Client: The target is urease subunit beta from Streptococcus thermophilus, and the site is a patch of loops and neighbouring strands. My binder is an antibody Fv.

Target sequence: MIPGEYHVASEPIDYNGGYEAISLEVKNVGDRAAQVGSHYHFYEANEAGLQFDREKARGKRLDIPAGTAIRFEPGETKTVQLIDFGGKRRIFGFNNKVNGFLD

Starting design: VH: QVQLQQSGPRLVRPSQTLSLTCAISGDSVDNSFSFWSWIRQSPSRGLEWLGRTYWDDEWENYYAVSVKSRITVNPDTSRNQFTLQLNSVTPEDTALYYCARTVEDGDEGTLKFYWGQGTLVTVSS VL: QSALTQPASVSGSPGQSITISCTGTSSDDGGFGYISWYQQHPDKAPKVLLYDVSTRPSGVSSRFSGSKSGNTASLTISGLQAEDQADYHCSSISSDEIEVFGGGTKLTVL

Predicted complex (target, then binder):
Amino acid sequence: MIPGEYHVASEPIDYNGGYEAISLEVKNVGDRAAQVGSHYHFYEANEAGLQFDREKARGKRLDIPAGTAIRFEPGETKTVQLIDFGGKRRIFGFNNKVNGFLD
Amino acid sequence: QVQLQQSGPRLVRPSQTLSLTCAISGDSVDNSFSFWSWIRQSPSRGLEWLGRTYWDDEWENYYAVSVKSRITVNPDTSRNQFTLQLNSVTPEDTALYYCARTVEDGDEGTLKFYWGQGTLVTVSS
Amino acid sequence: QSALTQPASVSGSPGQSITISCTGTSSDDGGFGYISWYQQHPDKAPKVLLYDVSTRPSGVSSRFSGSKSGNTASLTISGLQAEDQADYHCSSISSDEIEVFGGGTKLTVL
């Protein structure tokens, strides 16, 4: 199985940019559902309801397709993948041994 | 308040290029929370997504595999519109073409959806 | 060819509940987590009923609900009304940002 949301046909090359997805555990401690869109700055997401390590989310968005969202029900914990803004998609060709920007 | 107004020819000859325009009011084509698509519909193929363009620190473009070799979707910030170009058309490209906008309303990622009025394009001699 | 399978038609009587299925071939492209449903009346553009499997945009009746289990998503219409007679389409967006539609389902209200 090809790894999830960021898999491409060739290996990415990382020029010290952090375009690899990071994993972050998010809990909705509010009393209503929260939804975060693909291009929302995750650091700023629903400060009253969503709990997570916000400093890790600085400058990052959800690694999900453009124009989609993730919904967090009250009391729900989910692990999400975050990626830097800038739109570059990763290209996998070698088991993540080479990172960076390719086309 | 947001409107998508389509324009373009209704008859195109085989082997020519189909060009359609979707003019935007109430938003900017380079709004990083908006995602711009072309979709077509025919009796034989149903709804078929063709491509998407959007701004995320650069223009991103994604195209359906079935048309990837023939399609270009171009944003135009000066005219606030985006266009579809489909090269080398055949009668099988006859369809009702729609442009569409998906937008993240900044209110916690709520999505809203807008479709143009549709343009029926016939490919025929 | 569509990668998403829907029944060609379904029917129901006013007041009943009906369910329309949308089945993908696998989850290996990541698209089955981002399912949308559309209602289309004759000579009209499609209207989004649900996105992200079960979320209703503003203005969509709570009679429309959605769920997903494995590679099958379902649209349920409760309290069927004459105006629900329409075509219904599902779509998904893959992790590669490619969108596909199902073949559509014609709902007849008897």
């Amino acid at each position: 199985m090809i790894p999830g949301e960021y898999h491409v046909a060739s290996e990415p090359i990382d020029y010290n940019g952090g375009y690899e997805a990071i994993s972050l555990e998010v809990k909705n401690v509010g009393d209503r559902a929260a939804q975060v869109g693909s291009h929302y700055h995750f650091y700023e997401a629903n400060e009253a309801g969503l709990q997570f390590d916000r400093e890790k989310a600085r400058g990052k968005r959800l690694d999900i397709p453009a124009g989609t969202a993730i919904r967090f029900e009250p009391g729900e914990t989910k692990t999400v993948q975050l990626i830097d803004f800038g739109g570059k998609r990763r290209i996998f060709g070698f088991n993540n041994k080479v990172n960076g920007f390719l086309d | 308040q947001v409107q998508l107004q389509q324009s373009g020819p209704r008859l195109v000859r085989p082997s020519q290029t189909l060009s359609l325009t979707c003019a935007i009011s109430g938003d900017s084509v380079d709004n990083s929370f908006s995602f711009w698509s072309w979709i077509r519909q025919s009796p034989s193929r149903g709804l078929e997504w063709l491509g998407r363009t959007y701004w995320d620190d650069e223009w991103e473009n994604y195209y359906a595999v079935s048309v990837k070799s023939r399609i270009t979707v171009n944003p135009d910030t000066s005219r606030n519109q985006f266009t579809l170009q489909l090269n080398s058309v055949t009668p099988e490209d006859t369809a009702l073409y729609y442009c569409a906008r998906t937008v993240e309303d900044g209110d916690e990622g709520t999505l809203k959806f807008y479709w143009g009025q549709g343009t029926l394009v016939t490919v025929s001699s | 060819q569509s990668a998403l399978t829907q029944p060609a038609s379904v029917s129901g009587s006013p007041g009943q509940s009906i369910t329309i299925s949308c089945t993908g071939t696998s989850s290996d492209d990541g698209g089955f987590g981002y399912i949308s449903w559309y209602q289309q009346h004759p000579d009209k553009a499609p209207k989004v009923l649900l996105y992200d499997v079960s979320t209703r945009p503003s203005g969509v009746s709570s009679r429309f609900s959605g769920s997903k289990s494995g590679n099958t998503a379902s649209l349920t219409i409760s309290g069927l009304q004459a105006e629900d007679q329409a075509d219904y389409h599902c779509s998904s967006i893959s992790s590669d940002e490619i969108e596909v539609f199902g073949g559509g389902t014609k709902l007849t209200v008897l």

Consultant: Every structure and outcome here comes from computation, and no affinity is measured. HC and LC mark the binder's heavy and light chains, and residues without a chain label belong to the target. Numbering runs sequentially along each chain.

Client: What does LC E97→H do in CDR-L3?

Consultant: Computed binding stays about level. Histidine keeps the contact with target P65 but drops glutamate's hydrogen bond to the A66 backbone, so that bond looks dispensable. The starting design stays, since only gains are carried forward.

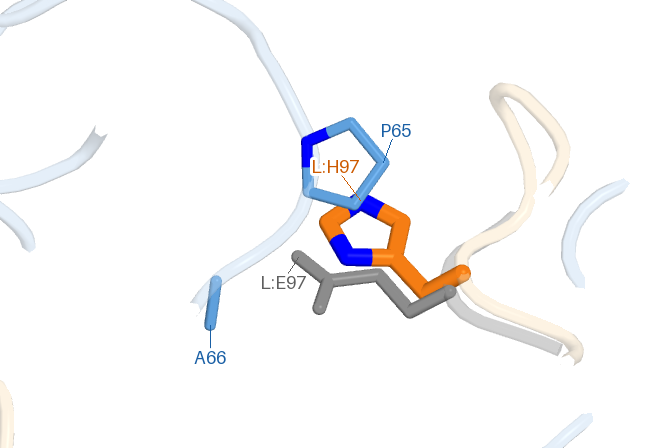
LC E97→H beside target P65 and A66, with the old side chain gray, the new one orange and target residues blue. Throughout, dashed lines are the polar contacts of just the one model drawn; the discussion ignores those that don't recur across predictions.

Client: And HC E108→G, in CDR-H3?

Consultant: No real change is predicted. Glutamate only grazes target Q35, while glycine makes a backbone-to-backbone hydrogen bond with G37. The acidic side chain apparently contributes little, and the new bond brings no net benefit.

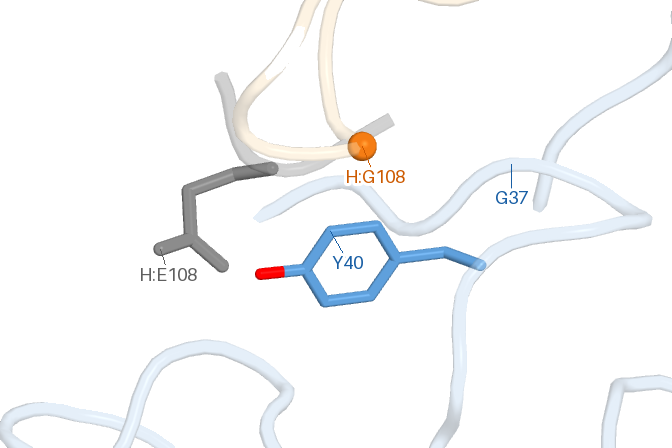
HC E108→G with target G37 and Y40.

Client: Suppose I combine HC E60→Y in CDR-H2, HC G109→N in CDR-H3 and LC V53→A in CDR-L2.

Consultant: That variant is expected to bind about as well as the start. In a shifted pose, the tyrosine meets target H7 and Y15, and the asparagine hydrogen-bonds to the backbone of A33 and Q35. LC position 53 has no steady contact either way. Lost salt bridges, from HC D56 to target R61 and HC E58 to target K88, may offset the additions.

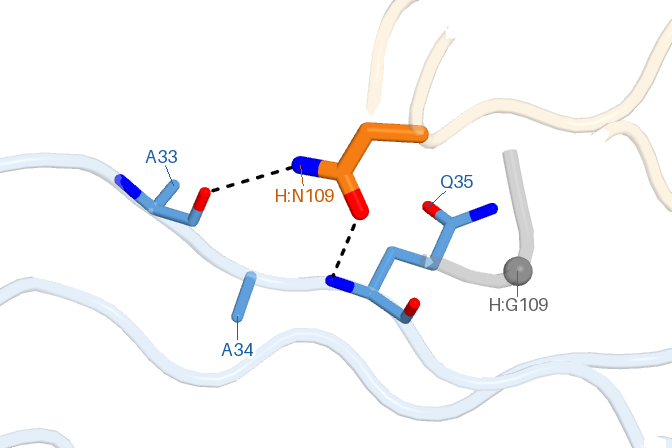
HC G109→N with target A33, A34 and Q35.

Client: What about HC E60→D, HC E108→Q and, in CDR-L3, LC I93→L?

Consultant: Predicted binding is essentially unchanged, although the pose moves. Leucine rests against target P65 as isoleucine does, preserving a hydrophobic contact. The two HC positions touch the target lightly at most, before and after.

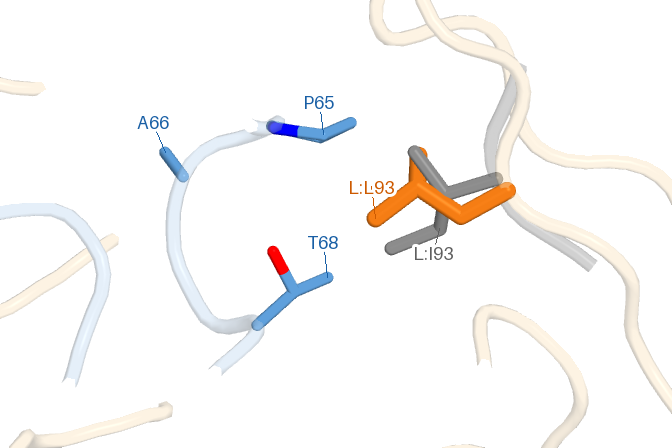
LC I93→L with target P65, A66 and T68.

Client: How does HC G109→A fare alone?

Consultant: It is predicted to impair binding. Glycine skims target Q35, V36 and G37. Alanine gains a hydrogen bond from its backbone to Q35, but nearby HC E104 loses its bond to the target Y40 backbone. The substitution may disturb how CDR-H3 settles, though the contacts leave the cause uncertain.

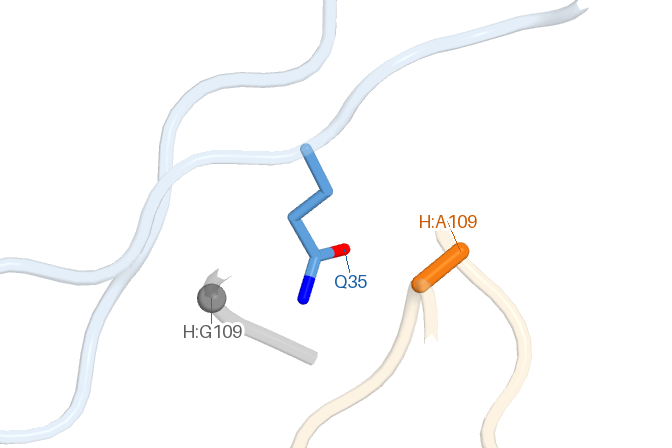
HC G109→A with target Q35.

Client: Take HC Y54→L in CDR-H2, with HC E104→S and HC L111→Y in CDR-H3.

Consultant: Computed binding holds roughly steady. Serine gives up glutamate's hydrogen bonds to the backbone of target S38, H39 and Y40. However, the new tyrosine, replacing a leucine that simply touches T68, hydrogen-bonds to S38 and the T68 backbone, which plausibly compensates. At HC position 54, contact moves from target A66 to H39.

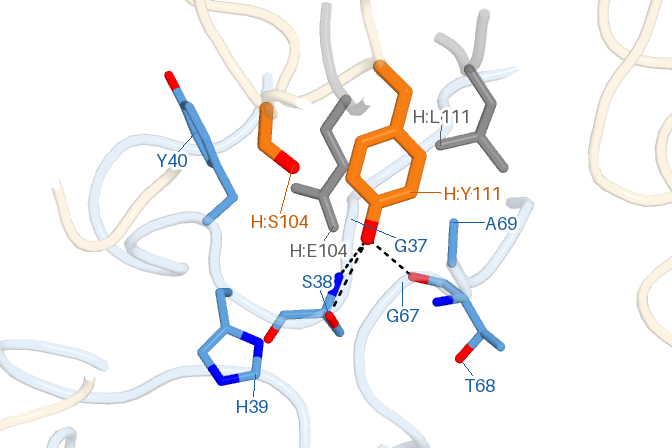
HC L111→Y and HC E104→S with target G37 through Y40 and G67 through A69.

Client: What happens with HC E104→V plus LC Y34→H in CDR-L1?

Consultant: Computed binding goes down. Histidine retains tyrosine's contacts with target I64, P65 and T68. Valine touches G37 and Y40, but its hydrocarbon side chain cannot reproduce glutamate's hydrogen bonds to that loop. I suspect the valine, although the pair does not isolate it, and LC Y51 also loses its bond to target Q35.

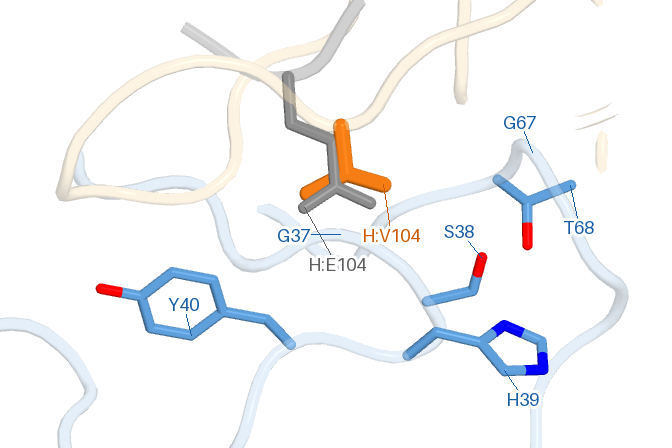
HC E104→V with target G37 through Y40, G67 and T68.

Client: And HC F35→S in CDR-H1, together with HC E104→L?

Consultant: This is a large predicted loss. No reliable pose emerges, so I can reason only from what is removed: an aromatic ring lying against target H39, A66 and G67, and the carboxylate that bonds to S38 through Y40. Losing both probably strips out much of the interface's centre.

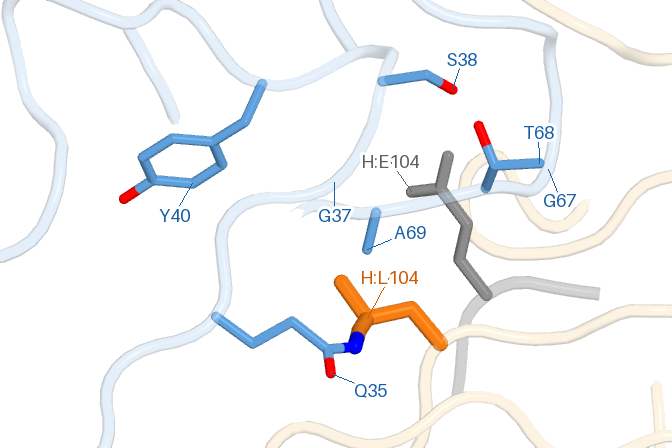
HC E104→L with target residues including G37, S38 and Y40.

Client: What does HC T102→I do in CDR-H3?

Consultant: It gives a slight predicted gain and becomes the best design so far. Both side chains sit against target G67. Glycine leaves its backbone exposed, and the larger, nonpolar isoleucine may cover it a little better. The gain comes despite losing the salt bridge between HC E58 and target K88.

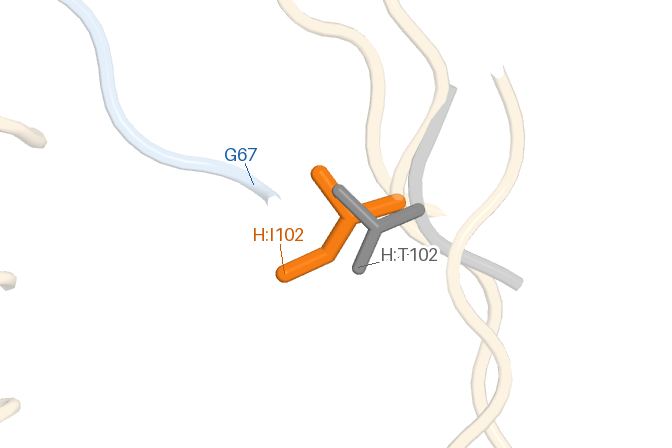
HC T102→I with target G67.

Client: Building on that, what about HC T110→G in CDR-H3 with LC E97→H?

Consultant: The prediction hardly moves. HC position 110 only brushes target Q35 with either residue. Histidine again keeps P65 and gives up the A66 backbone bond, consistent with its effect alone.

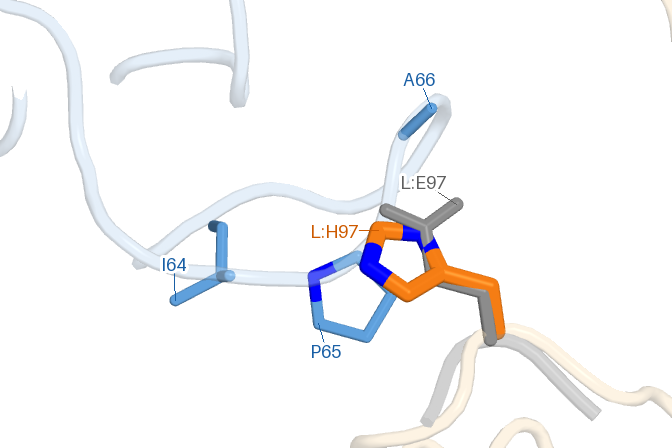
LC E97→H with target I64, P65 and A66.

Client: How about LC F32→Y in CDR-L1 and LC D96→S in CDR-L3?

Consultant: The variant is expected to be a weaker binder. Neither position holds a steady contact with the target, before or after, so the contacts do not explain the loss. An indirect effect on loop shape is possible.

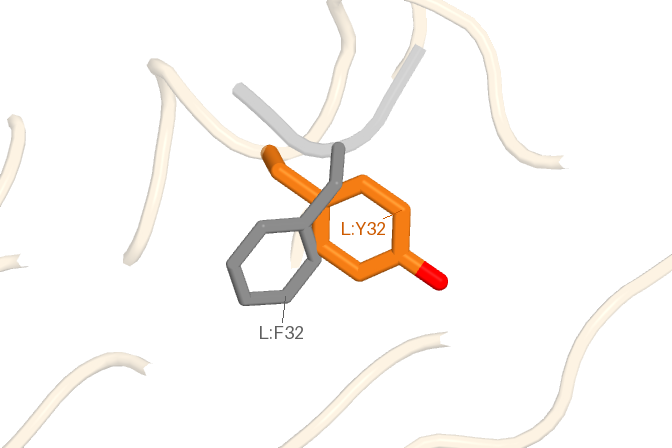
LC F32→Y, with no target residue close enough to be drawn.

Client: Suppose HC T110→G and LC E97→H come with LC I93→V.

Consultant: Predicted binding is about that of the best design so far. Valine keeps target P65 and adds T68, histidine stays on P65, and glycine remains peripheral. The pose shifts, and HC D56 loses its bonds to target H39 and R61, perhaps balanced by new HC contacts with target K97.

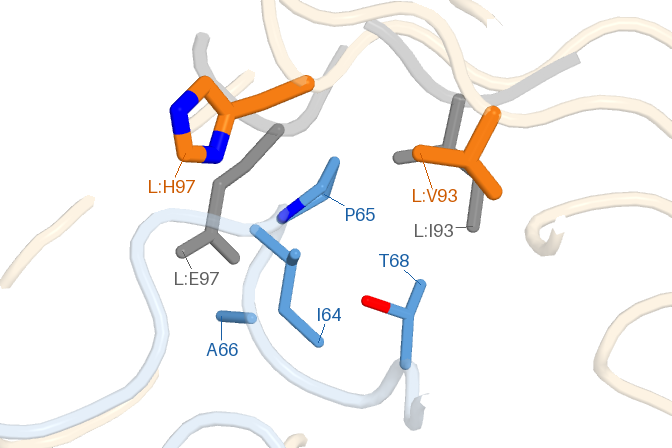
LC E97→H and LC I93→V with target I64, P65, A66 and T68.

Client: And HC G109→H by itself?

Consultant: It is predicted to be roughly neutral. The backbone hydrogen bond that glycine now makes to target Q35 survives, and the ring reaches Y40, while HC I102 loses contact with target G67. Since histidine fits, size alone is unlikely to explain the alanine result.

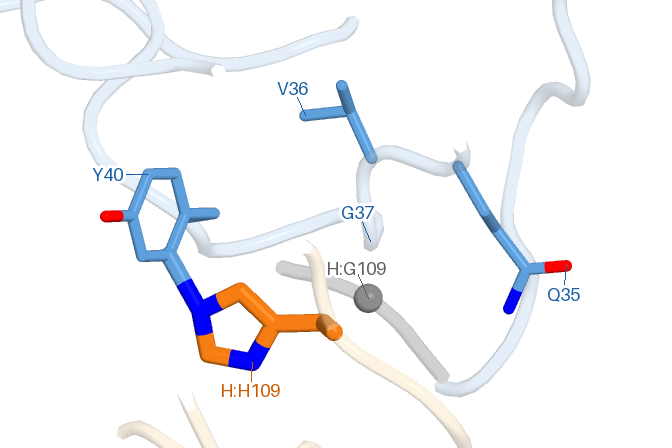
HC G109→H with target Q35, V36, G37 and Y40.

Client: What comes of HC D57→E in CDR-H2 with LC S95→V in CDR-L3?

Consultant: Computed binding goes up, making this the best design so far. The pose shifts, and the longer acid lies against target F85 and G86, where aspartate meets G86 and K88. Serine only grazes P65, whereas valine hydrogen-bonds through its backbone to R89. Extra reach or a reseated loop could help, but this pair cannot separate them.

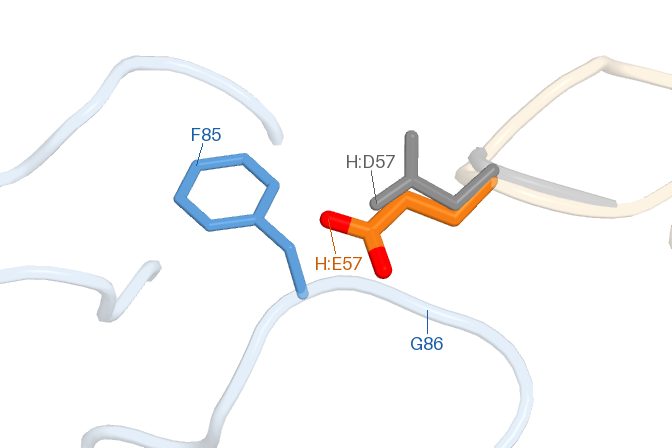
HC D57→E with target F85 and G86.

Client: From there, consider HC S32→I in CDR-H1, HC G109→P and LC I93→V.

Consultant: Together they are predicted to impair binding. Isoleucine adds contact with target H39 and F85, and valine keeps P65. Proline touches V36 and Y40 but loses glycine's backbone bond to Q35. Its rigid ring and missing amide hydrogen may suit this loop poorly, though any of the substitutions could contribute.

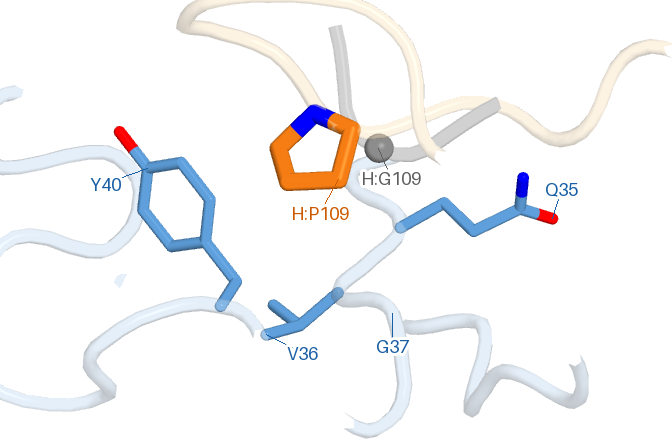
HC G109→P with target Q35, V36, G37 and Y40.

Client: What about HC E58→H in CDR-H2, HC E104→S and LC E97→L?

Consultant: Computed binding goes down sharply. Serine loses the hydrogen bonds to target S38 through Y40, this time with no tyrosine at HC position 111 to stand in. Histidine gives up the G87 contact, while leucine touches Y15, P65 and A66. In the shifted pose HC D56 also loses its bonds to target R61 and G86, so two polar anchors appear to suffer together.

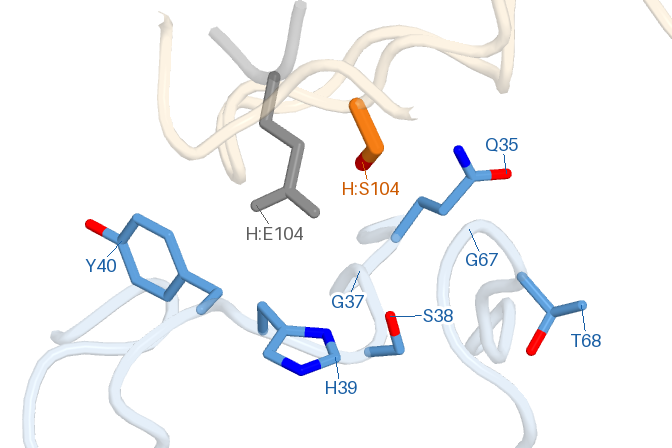
HC E104→S with target residues including S38, H39 and Y40.

Client: And HC F33→Q in CDR-H1, HC E58→K and LC T55→L in CDR-L2?

Consultant: They are predicted to improve binding, and all three enter the best design so far. As the pose shifts, lysine hydrogen-bonds to the target G86 backbone, replacing glutamate's contact with G87. Its amine can donate to a carbonyl, which a carboxylate cannot. Leucine lies along R71, which threonine scarcely reaches, while glutamine loosens the contact with H39. The credit belongs to the set.

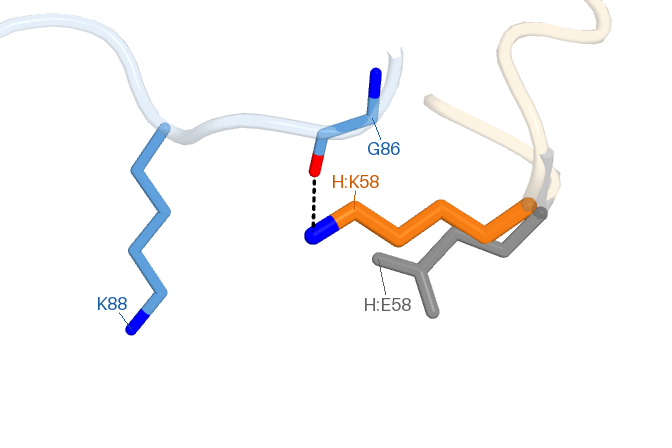
HC E58→K with target G86 and K88.

Client: What if LC L55→T and LC V95→S restore the original residues?

Consultant: Little change is predicted, so leucine and valine stay. Threonine largely lets go of target R71, while serine swaps the backbone bond to R89 for one to K88 and touches F101. This suggests the HC substitutions matter more in those earlier gains, although the two reversions could offset each other.

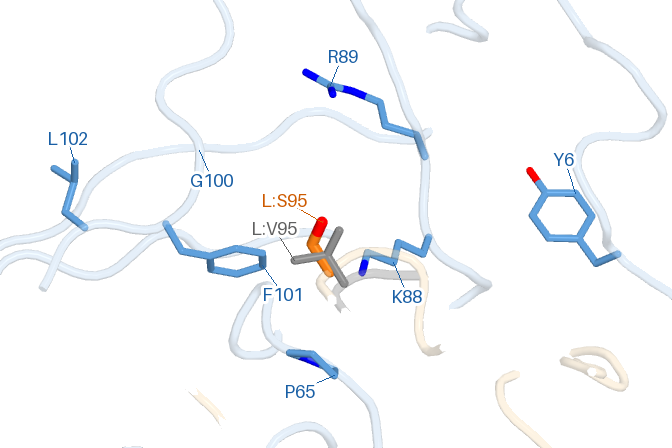
LC V95→S with target residues including K88, R89 and F101.

Client: How do HC Y54→S and HC D56→S in CDR-H2 fare with LC E97→D?

Consultant: The variant is expected to be a far weaker binder, and has no dependable pose. It removes the tyrosine ring from target H39 and A66, along with aspartate's salt bridge to R61 and hydrogen bonds to H39 and the G86 backbone. It also shortens the side chain beside P65 and A66. Since LC position 97 tolerates histidine, I suspect mainly the HC pair.

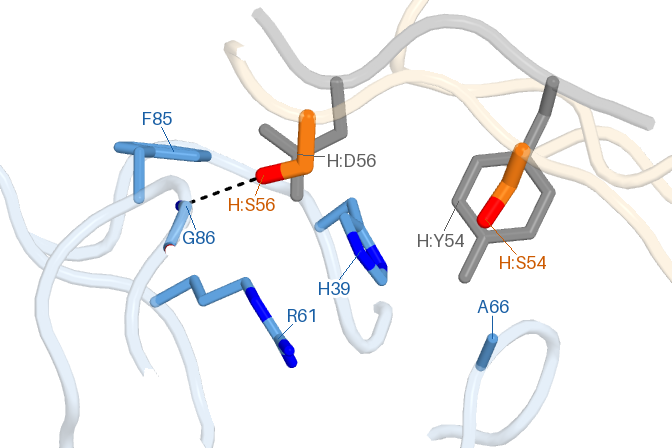
HC D56→S and HC Y54→S with target H39, R61, A66, F85 and G86.

Client: Which design comes out best overall?

Consultant: The one carrying HC F33→Q, HC D57→E, HC E58→K, HC T102→I, LC T55→L and LC S95→V. It shows a large predicted gain over the start, with a confidently modelled interface.

Final design: VH: QVQLQQSGPRLVRPSQTLSLTCAISGDSVDNSQSFWSWIRQSPSRGLEWLGRTYWDEKWENYYAVSVKSRITVNPDTSRNQFTLQLNSVTPEDTALYYCARIVEDGDEGTLKFYWGQGTLVTVSS VL: QSALTQPASVSGSPGQSITISCTGTSSDDGGFGYISWYQQHPDKAPKVLLYDVSLRPSGVSSRFSGSKSGNTASLTISGLQAEDQADYHCSSISVDEIEVFGGGTKLTVL

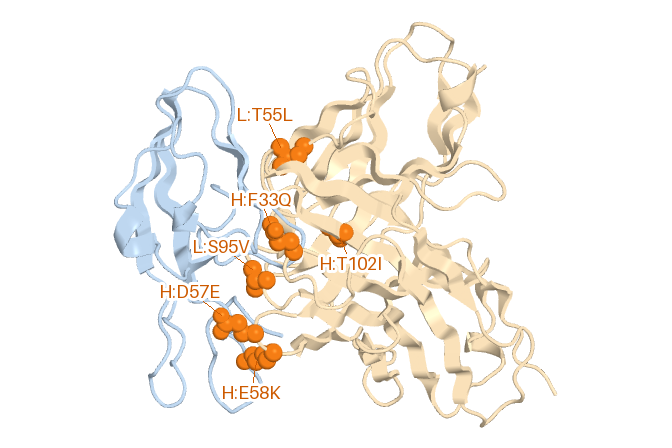
The final complex, with the target pale blue, the binder pale orange and side chains that differ from the start as orange spheres.

Client: So what does this target want from a binder?

Consultant: The predictions favor two acidic anchors: HC E104 bonding to the backbone of target S38 through Y40, and HC D56 engaging target H39, R61 and G86. Around them, they favor aromatic or hydrophobic cover for target H39 and I64 through T68, supplied by HC F35, HC Y54, HC I102, HC L111, LC Y34 and LC I93. Beside target F85 and G86, the long side chains of HC E57 and HC K58 accompany gains, though neither is tested alone.

They disfavor removing the hydrogen bonds of HC E104 without a replacement, or trimming an aromatic to serine while also removing an anchor. At HC position 109, avoid alanine and treat proline with caution. Extra contacts alone do not ensure a predicted gain, and even changes to residues with no steady target contact can cost computed binding.